Side-chain recognition between a nanobody and a helix-turn-helix protein

The target was an HTH psq-type domain-containing protein from an unclassified Rathayibacter: MRLSDEQKTKLAAEYAAGGNIRQLAMSWGVSREAVRSALKQQHVPVRQVVLTENQLEDAASMKTRGWSLNQLGALYGVDPKTMKARLLARAQGSE

The starting binder was a nanobody, numbered here sequentially along its chain: DVQLVESGGGLVQPGGSLRLSCAASESLSSDDLLAWYRQGPGEQRELVAVINSRGYALYADSVKGRFTISRDNAKNMVYLLMSNLRPEDTAVYYCNRFGRGPWGQGTQVTVSS

Predicted structure:
Amino acid sequence: MRLSDEQKTKLAAEYAAGGNIRQLAMSWGVSREAVRSALKQQHVPVRQVVLTENQLEDAASMKTRGWSLNQLGALYGVDPKTMKARLLARAQGSE
Amino acid sequence: DVQLVESGGGLVQPGGSLRLSCAASESLSSDDLLAWYRQGPGEQRELVAVINSRGYALYADSVKGRFTISRDNAKNMVYLLMSNLRPEDTAVYYCNRFGRGPWGQGTQVTVSS
């Protein structure tokens, strides 16, 4: 799907309100590249999502209780692969 | 700390519906996860549902398909719509920043025939 200039403005507003690139790509039915391109065209910098130590502790507890990486990624606004990497790094650091 | 105040509890018959409300004393961070918990007689407090600032929600298996958590960021409100209530849903319901900050007094929900 090709985004109009108006759609790109609305997409950028949703990103500014806290949406992540993966979720926006899914909800708008476009590729992540299209989302990134729209943000670049709207002069919106791509933010890096950083989980706090408390958030990682909560996520680790939820993972132990059976919640999936996809669910946790969606809850915290990070890629499931990023969530897995952060939880692994935390577990190795707490050893 | 942000104070969260629960309301909307009451006595309902099995199969009935109830909407709980939770008011925040000030604006909530976009990073805050907001959750409903419950504690039944003689039970430990358990997570019922959690929602992020964008509306993504997770539910305990015991309430999935019957309860809906939602939030109104503009009004700093969180809601729990409870449908098809059962006697085992009887509990004091609490709203909280996913275990962060102080717990409120809760709101009693009683499901009785």

The site was largely helical. Binder Leu33 in CDR1 and Val50, Asn52, Tyr56 and Leu58 in CDR2 gathered around target Leu75. From CDR3, Phe98 lay against target Asp58 and Met62, while Arg100 formed a salt bridge with that aspartate and a hydrogen bond to the backbone of target Asn54. All structures and binding outcomes described here were computed, not measured. Each candidate was made from, and compared with, the best design so far, called the parent sequence. Substitutions always refer to the binder.

Ser30 to Phe, Leu33 to Tyr and Arg54 to Val together made the binder a better predicted partner for the target. Ser30 had made no steady contact, whereas Phe30 rested on target Glu14 and Ala17. Tyr33 kept the leucine's packing on target Leu75 and Tyr76 and added a hydrogen bond to Gln23. The long Arg54 had only grazed target Ala74 to Gly77, but the compact valine settled against Gln23 and Ser27. The broader interface probably helped, although the credit could not be divided. All three were carried forward.

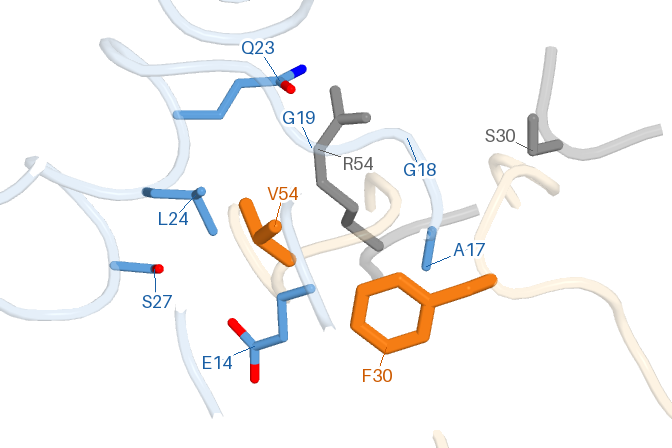
Arg54 to Val and Ser30 to Phe near target Glu14, Ala17, Gln23 and Ser27, with old side chains gray, new ones orange and target residues blue. Dashes in these pictures mark polar contacts in a single prediction; a bond that most other predictions lack is treated as absent in the text.

For Tyr33 to Phe, Asn52 to Phe and Ser53 to Asp, the model returned severely impaired binding. No reliable pose emerged. The substitutions removed the hydroxyl suited to bonding with target Gln23 and the amide that had bonded to the Leu75 backbone, and put a charge close to Gln23. Any of these could have been costly.

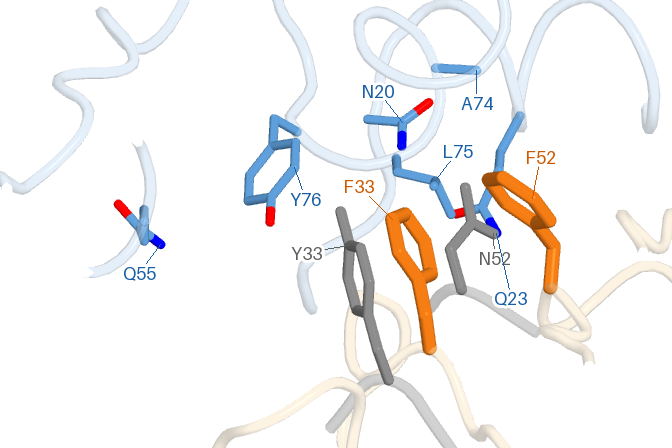
Tyr33 to Phe and Asn52 to Phe, with target Gln23, Ala74, Leu75 and Tyr76.

Bearing Phe30 to Lys and Tyr33 to Met, the binder was predicted to bind less strongly. Lys30 found no lasting partner where the ring had covered target Glu14 and Ala17. Met33 preserved the packing on target Leu75 and Tyr76 but not the bond to Gln23. Binder Val54 also lost touch with target Ser27, and Phe98 with Leu75, suggesting a generally looser fit.

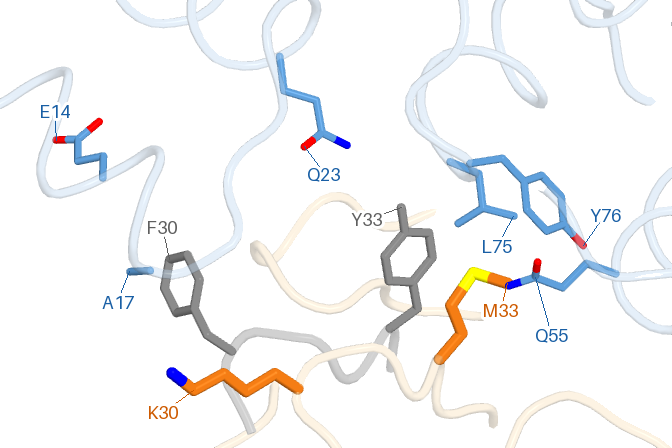
Tyr33 to Met and Phe30 to Lys, with target Glu14, Ala17, Gln23, Leu75 and Tyr76.

Predicted affinity after Phe30 to Tyr, Asp31 to Pro and Val54 to Leu stood far below that of the parent sequence. The complex could not be modelled with confidence. Proline may have constrained CDR1 near target Ala17, or leucine may have crowded Gln23 and Ser27, where valine had fitted.

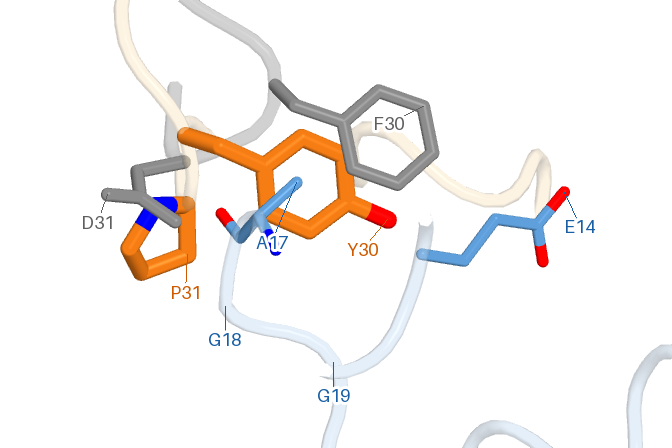
Phe30 to Tyr and Asp31 to Pro, laid onto the parent pose near target Glu14, Ala17 and Gly18.

Val54 to Ile with Phe98 to Tyr was assessed as a large loss in predicted binding. Isoleucine added a carbon beside target Gln23 and Ser27, and tyrosine added a hydroxyl to a ring that had lain on the nonpolar Met62 and Leu75. With no dependable pose, the severity of such small changes went unexplained.

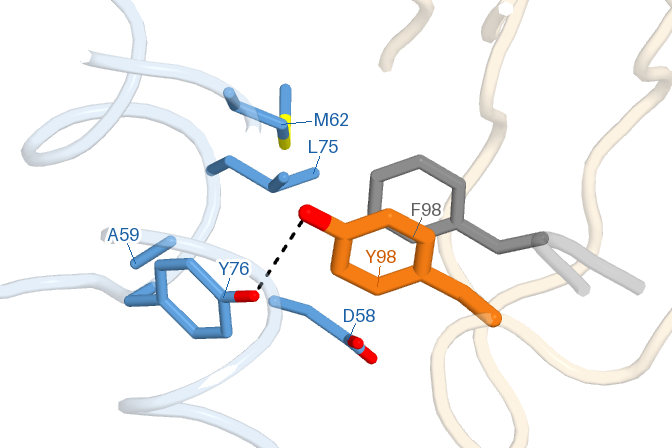
Phe98 to Tyr, with target Asp58, Met62, Leu75 and Tyr76.

Asp31 to Leu alone made the modelled binding worse. The aspartate had merely brushed target Ala17 and Gly18, and leucine made no steady contact. Although binder Asn52 regained a bond to the backbone of target Ala74, Phe30 left Glu14 and Ala17, and Tyr33 lost its bond to Gln23. Asp31 therefore seemed to help position its CDR1 neighbors.

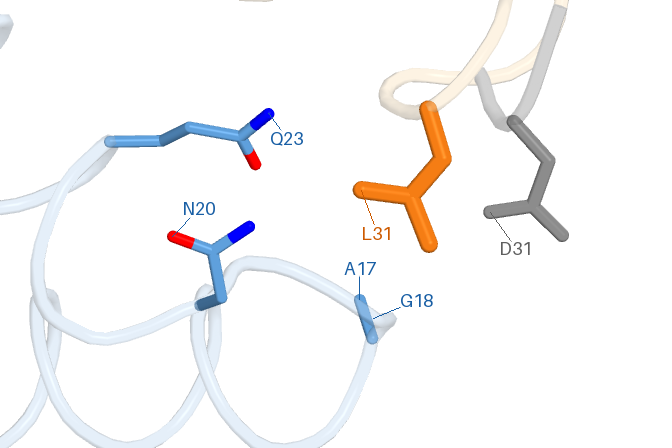
Asp31 to Leu, with target Ala17, Gly18, Asn20 and Gln23.

The prediction for Tyr56 to Leu with Arg100 to Ser was greatly weakened binding. Tyr56 had covered target Met26, Ala74 and Leu75, and the short, neutral serine could not reproduce the arginine's salt bridge to Asp58. No trustworthy structure was available to separate the two effects.

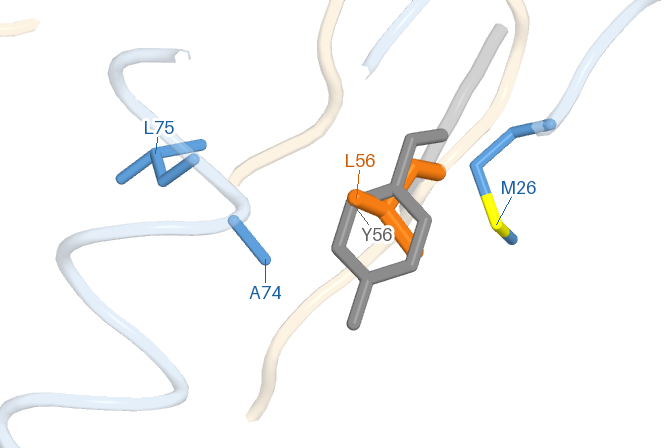
Tyr56 to Leu, with target Met26, Ala74 and Leu75.

Carrying Phe98 to Trp and Arg100 to Asn, the binder was expected to bind much less strongly. Its placement became uncertain. The indole demanded more room beside target Met62 and Leu75, while asparagine lacked the charge and reach that had served at Asp58 and Asn54.

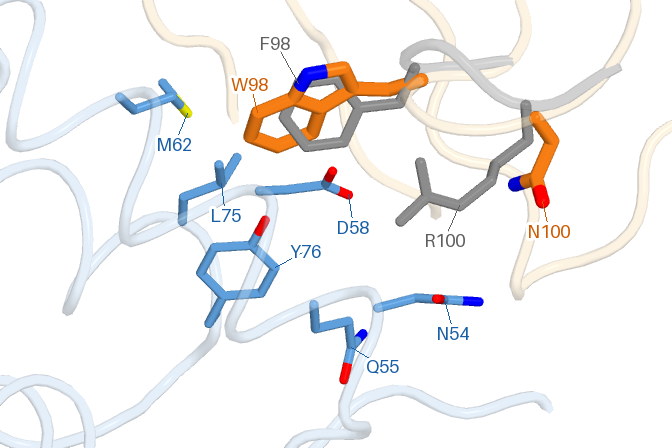
Phe98 to Trp and Arg100 to Asn, laid onto the parent pose near target Asn54, Asp58, Met62 and Leu75.

After Arg100 to His, computed affinity lay far beneath that of the parent sequence. This single substitution sufficed to leave the pose unresolved. Histidine is shorter than arginine and mostly uncharged at neutral pH, so it probably could not maintain the salt bridge to target Asp58 and the backbone bond to Asn54. The same deficiency would apply to serine and asparagine.

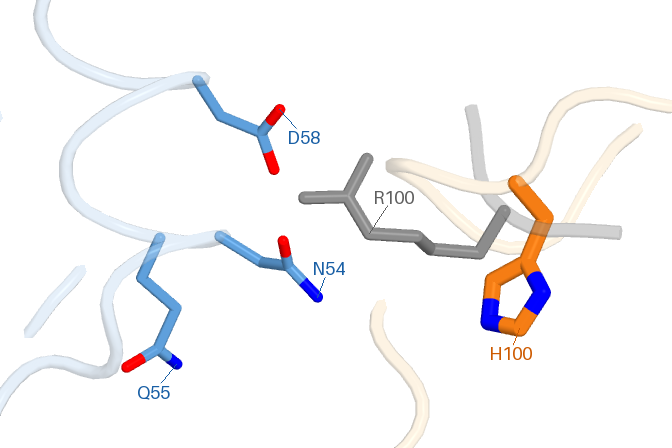
Arg100 to His, laid onto the parent pose near target Asn54, Gln55 and Asp58.

The verdict on Tyr33 to Leu, Val54 to Arg and Phe98 to Ile was a large predicted loss. No convincing complex formed. The first two restored starting residues that had not engaged target Gln23, and the third put a side chain branched close to the backbone where a ring had met Met62 and Leu75.

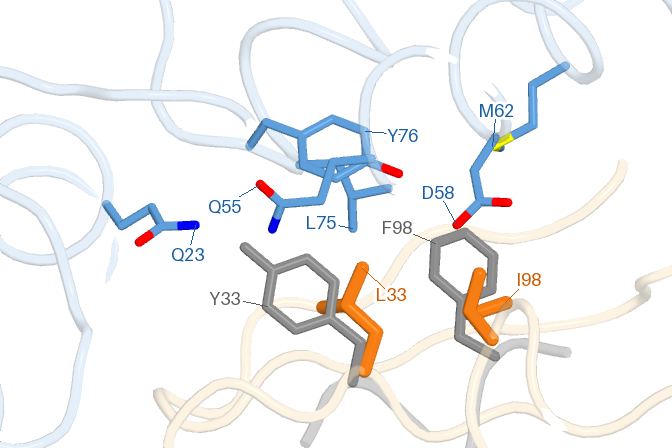
Tyr33 to Leu and Phe98 to Ile, laid onto the parent pose near target Gln23, Met62, Leu75 and Tyr76.

Tyr56 to Ile improved the binder's predicted hold on the target. The tyrosine had spanned target Met26, Ala74 and Leu75. Isoleucine kept Met26 and exchanged the others for Gln23, which binder Tyr33 and Val54 already engaged. A compact aliphatic group apparently suited this helix better than a long aromatic one. Ile56 entered the parent sequence.

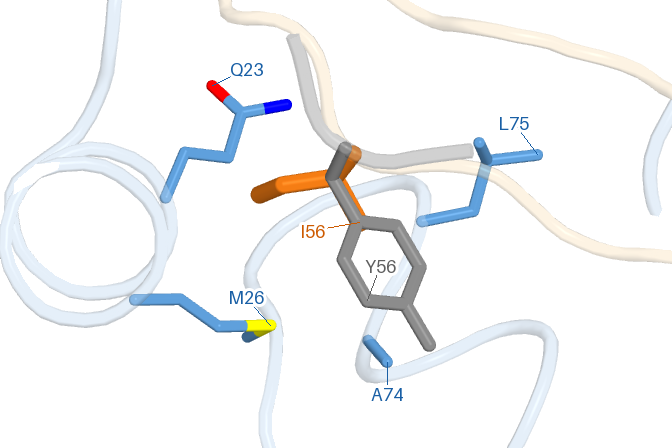
Tyr56 to Ile, with target Gln23, Met26, Ala74 and Leu75.

Modelling of Tyr33 to Asp, Val50 to Ile and Arg100 to Gly indicated severely impaired binding. The pose could not be established. The candidate placed a charge and extra bulk beside the nonpolar target Leu75, and removed an arginine that by then paired with both target Glu57 and Asp58.

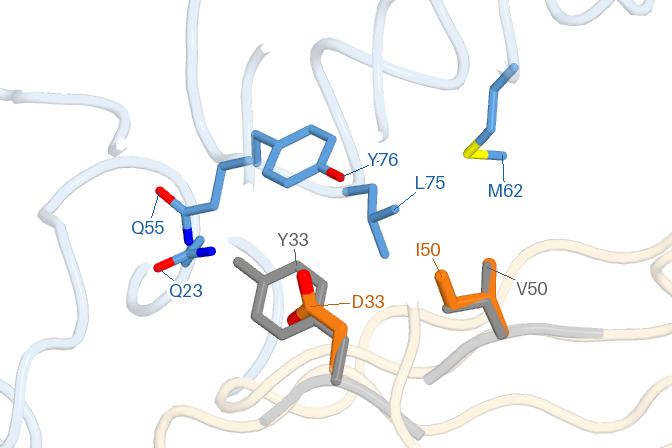
Tyr33 to Asp and Val50 to Ile, laid onto the parent pose near target Gln23, Leu75 and Tyr76.

With Leu58 to Met, the binder was predicted to bind less tightly. Methionine retained the contacts with target Trp67, Gln71 and Leu75 and added Ala74, while binder Tyr33 gained a bond to the Leu75 backbone. The contacts did not explain the decline, although a more flexible side chain may cost more to immobilize.

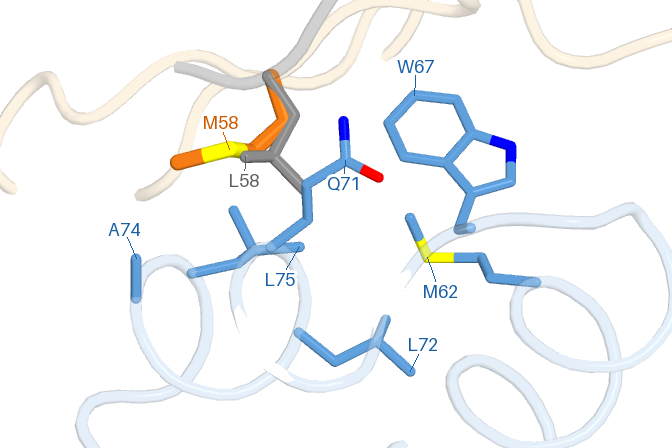
Leu58 to Met, with target Trp67, Gln71, Ala74 and Leu75.

Expected affinity after Val54 to Thr and Leu58 to Tyr fell far short of that of the parent sequence. No firm pose was found. Threonine kept the shape of valine but was more polar against target Gln23 and Ser27, and tyrosine may have been too large for the space among Trp67, Gln71 and Leu75.

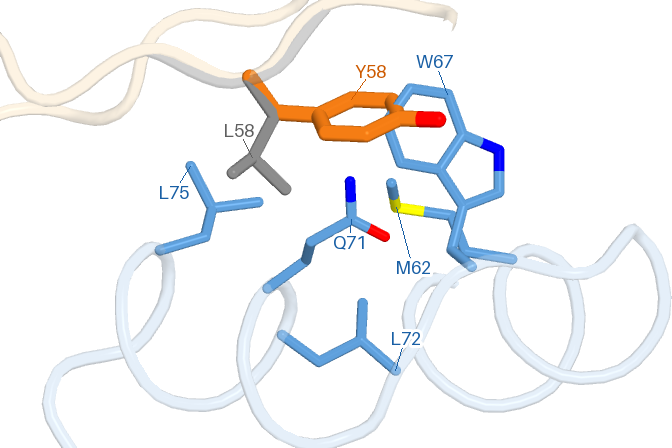
Leu58 to Tyr, laid onto the parent pose near target Trp67, Gln71 and Leu75.

Phe30 to Ser, Tyr33 to Asn and Ile56 to Phe were judged a large loss in modelled binding. The binder shifted on the target. Ser30 gave up the ring's packing on target Ala17 to Gly19, and Asn33 bonded to Tyr76 instead of Gln23. Phe56 left target Gln23 and Met26 for Pro45, Ala74 and Leu75, and binder Val54 lost Gln23 and Ser27. Release of the Gln23 helix plausibly accounted for the result.

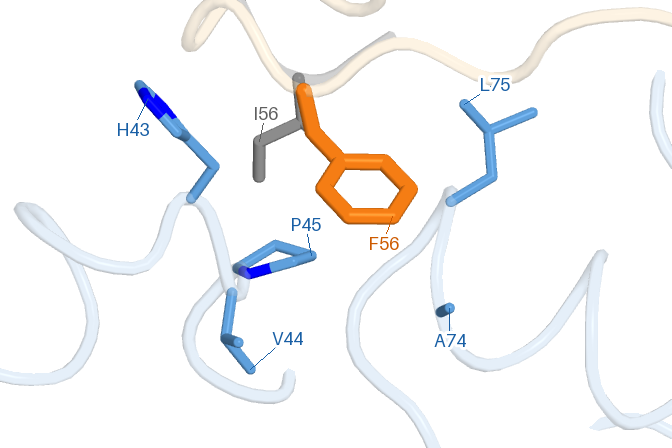
Ile56 to Phe, with the old binder laid onto the new pose near target Pro45, Ala74 and Leu75.

Tyr33 to Val with Phe98 to Trp made predicted binding much worse. Val33 still touched target Leu75 and Tyr76 but could not bond to Gln23. Trp98 stayed on target Asp58 and Met62 and traded contact with Leu75 for a hydrogen bond to Tyr76, which was evidently insufficient compensation.

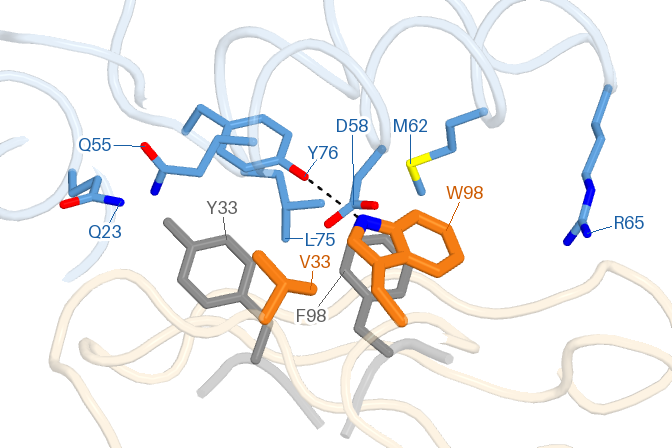
Phe98 to Trp and Tyr33 to Val, with target Gln23, Asp58, Met62, Leu75 and Tyr76.

For Val54 to Tyr and Ile56 to Met, the calculation gave sharply reduced binding. It yielded no credible pose. Both substitutions replaced compact, branched residues with longer ones, which may not have fitted against target Gln23, Met26 and Ser27.

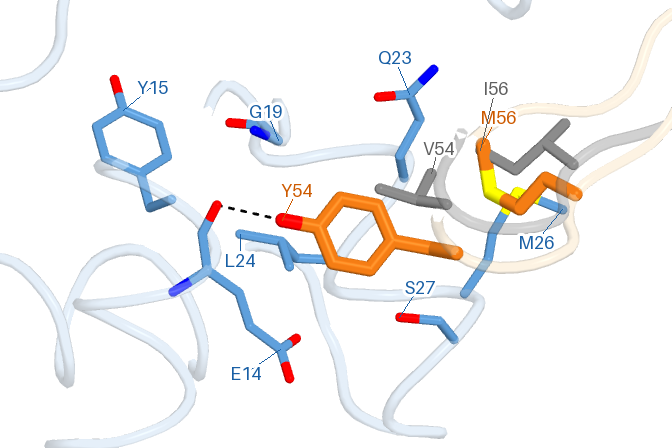
Val54 to Tyr and Ile56 to Met, with target Gln23, Leu24, Met26 and Ser27.

Bearing Phe30 to Pro and Phe98 to Leu, the binder was predicted to bind more strongly. Pro30 only skimmed target Ala17, where the ring had covered Ala17 to Gly19, and Leu98 kept Asp58 and Met62 but no longer reached Leu75. The reduced contacts did not account for the gain. Proline may have steadied CDR1, or leucine may have fitted Met62 more easily. Both were carried forward.

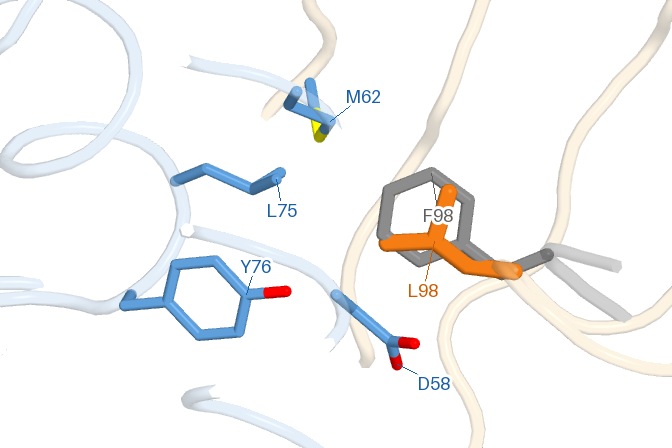
Phe98 to Leu, with target Asp58, Met62, Leu75 and Tyr76.

Predicted affinity after Ile56 to Val stood about level with that of the parent sequence. Valine kept target Met26 and exchanged Gln23 for Ser27. Binder Val54 picked up target Leu24, while Asn52 ceased to pack on Leu75. These adjustments appeared to balance, and Ile56 was retained.

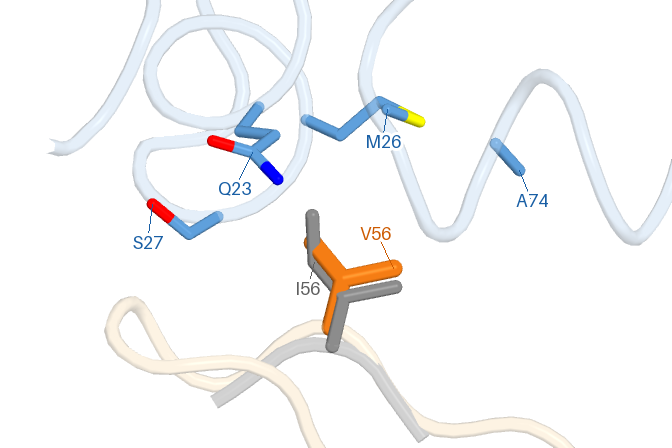
Ile56 to Val, with target Gln23, Met26, Ser27 and Ala74.

The best design overall carried Pro30, Tyr33, Val54, Ile56 and Leu98, had a confidently modelled interface, and was predicted to bind far better than the starting nanobody: DVQLVESGGGLVQPGGSLRLSCAASESLSPDDYLAWYRQGPGEQRELVAVINSVGIALYADSVKGRFTISRDNAKNMVYLLMSNLRPEDTAVYYCNRLGRGPWGQGTQVTVSS

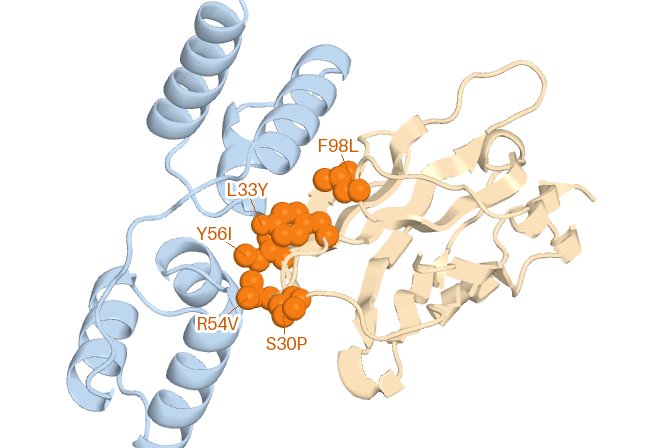
The final complex, with the target pale blue, the binder pale orange and side chains differing from the start as orange spheres.

The predictions favored a binder that enclosed target Leu75 while also holding the Gln23 helix. Binder Tyr33 joined these surfaces by combining ring packing with a hydrogen bond. Val50, the backbone-bonding Asn52 and Leu58 surrounded target Leu75, and framework Leu47 and Ala60 lay on Trp67. Target Gln23, Met26 and Ser27 suited small, branched, nonpolar residues, namely valine at binder position 54 and isoleucine or valine at 56. Leucine at 98 and proline at 30 were favored as a pair. Binder Asp31 and Arg100 appeared worth keeping, since replacing either alone lowered predicted binding, although neither was among the steady contacts of the final model.

The predictions disfavored methionine at binder position 58 and every candidate that replaced Tyr33 or Val54 or enlarged residue 98, although those changes always came with others. Additional contacts were not in themselves a sign of better predicted binding.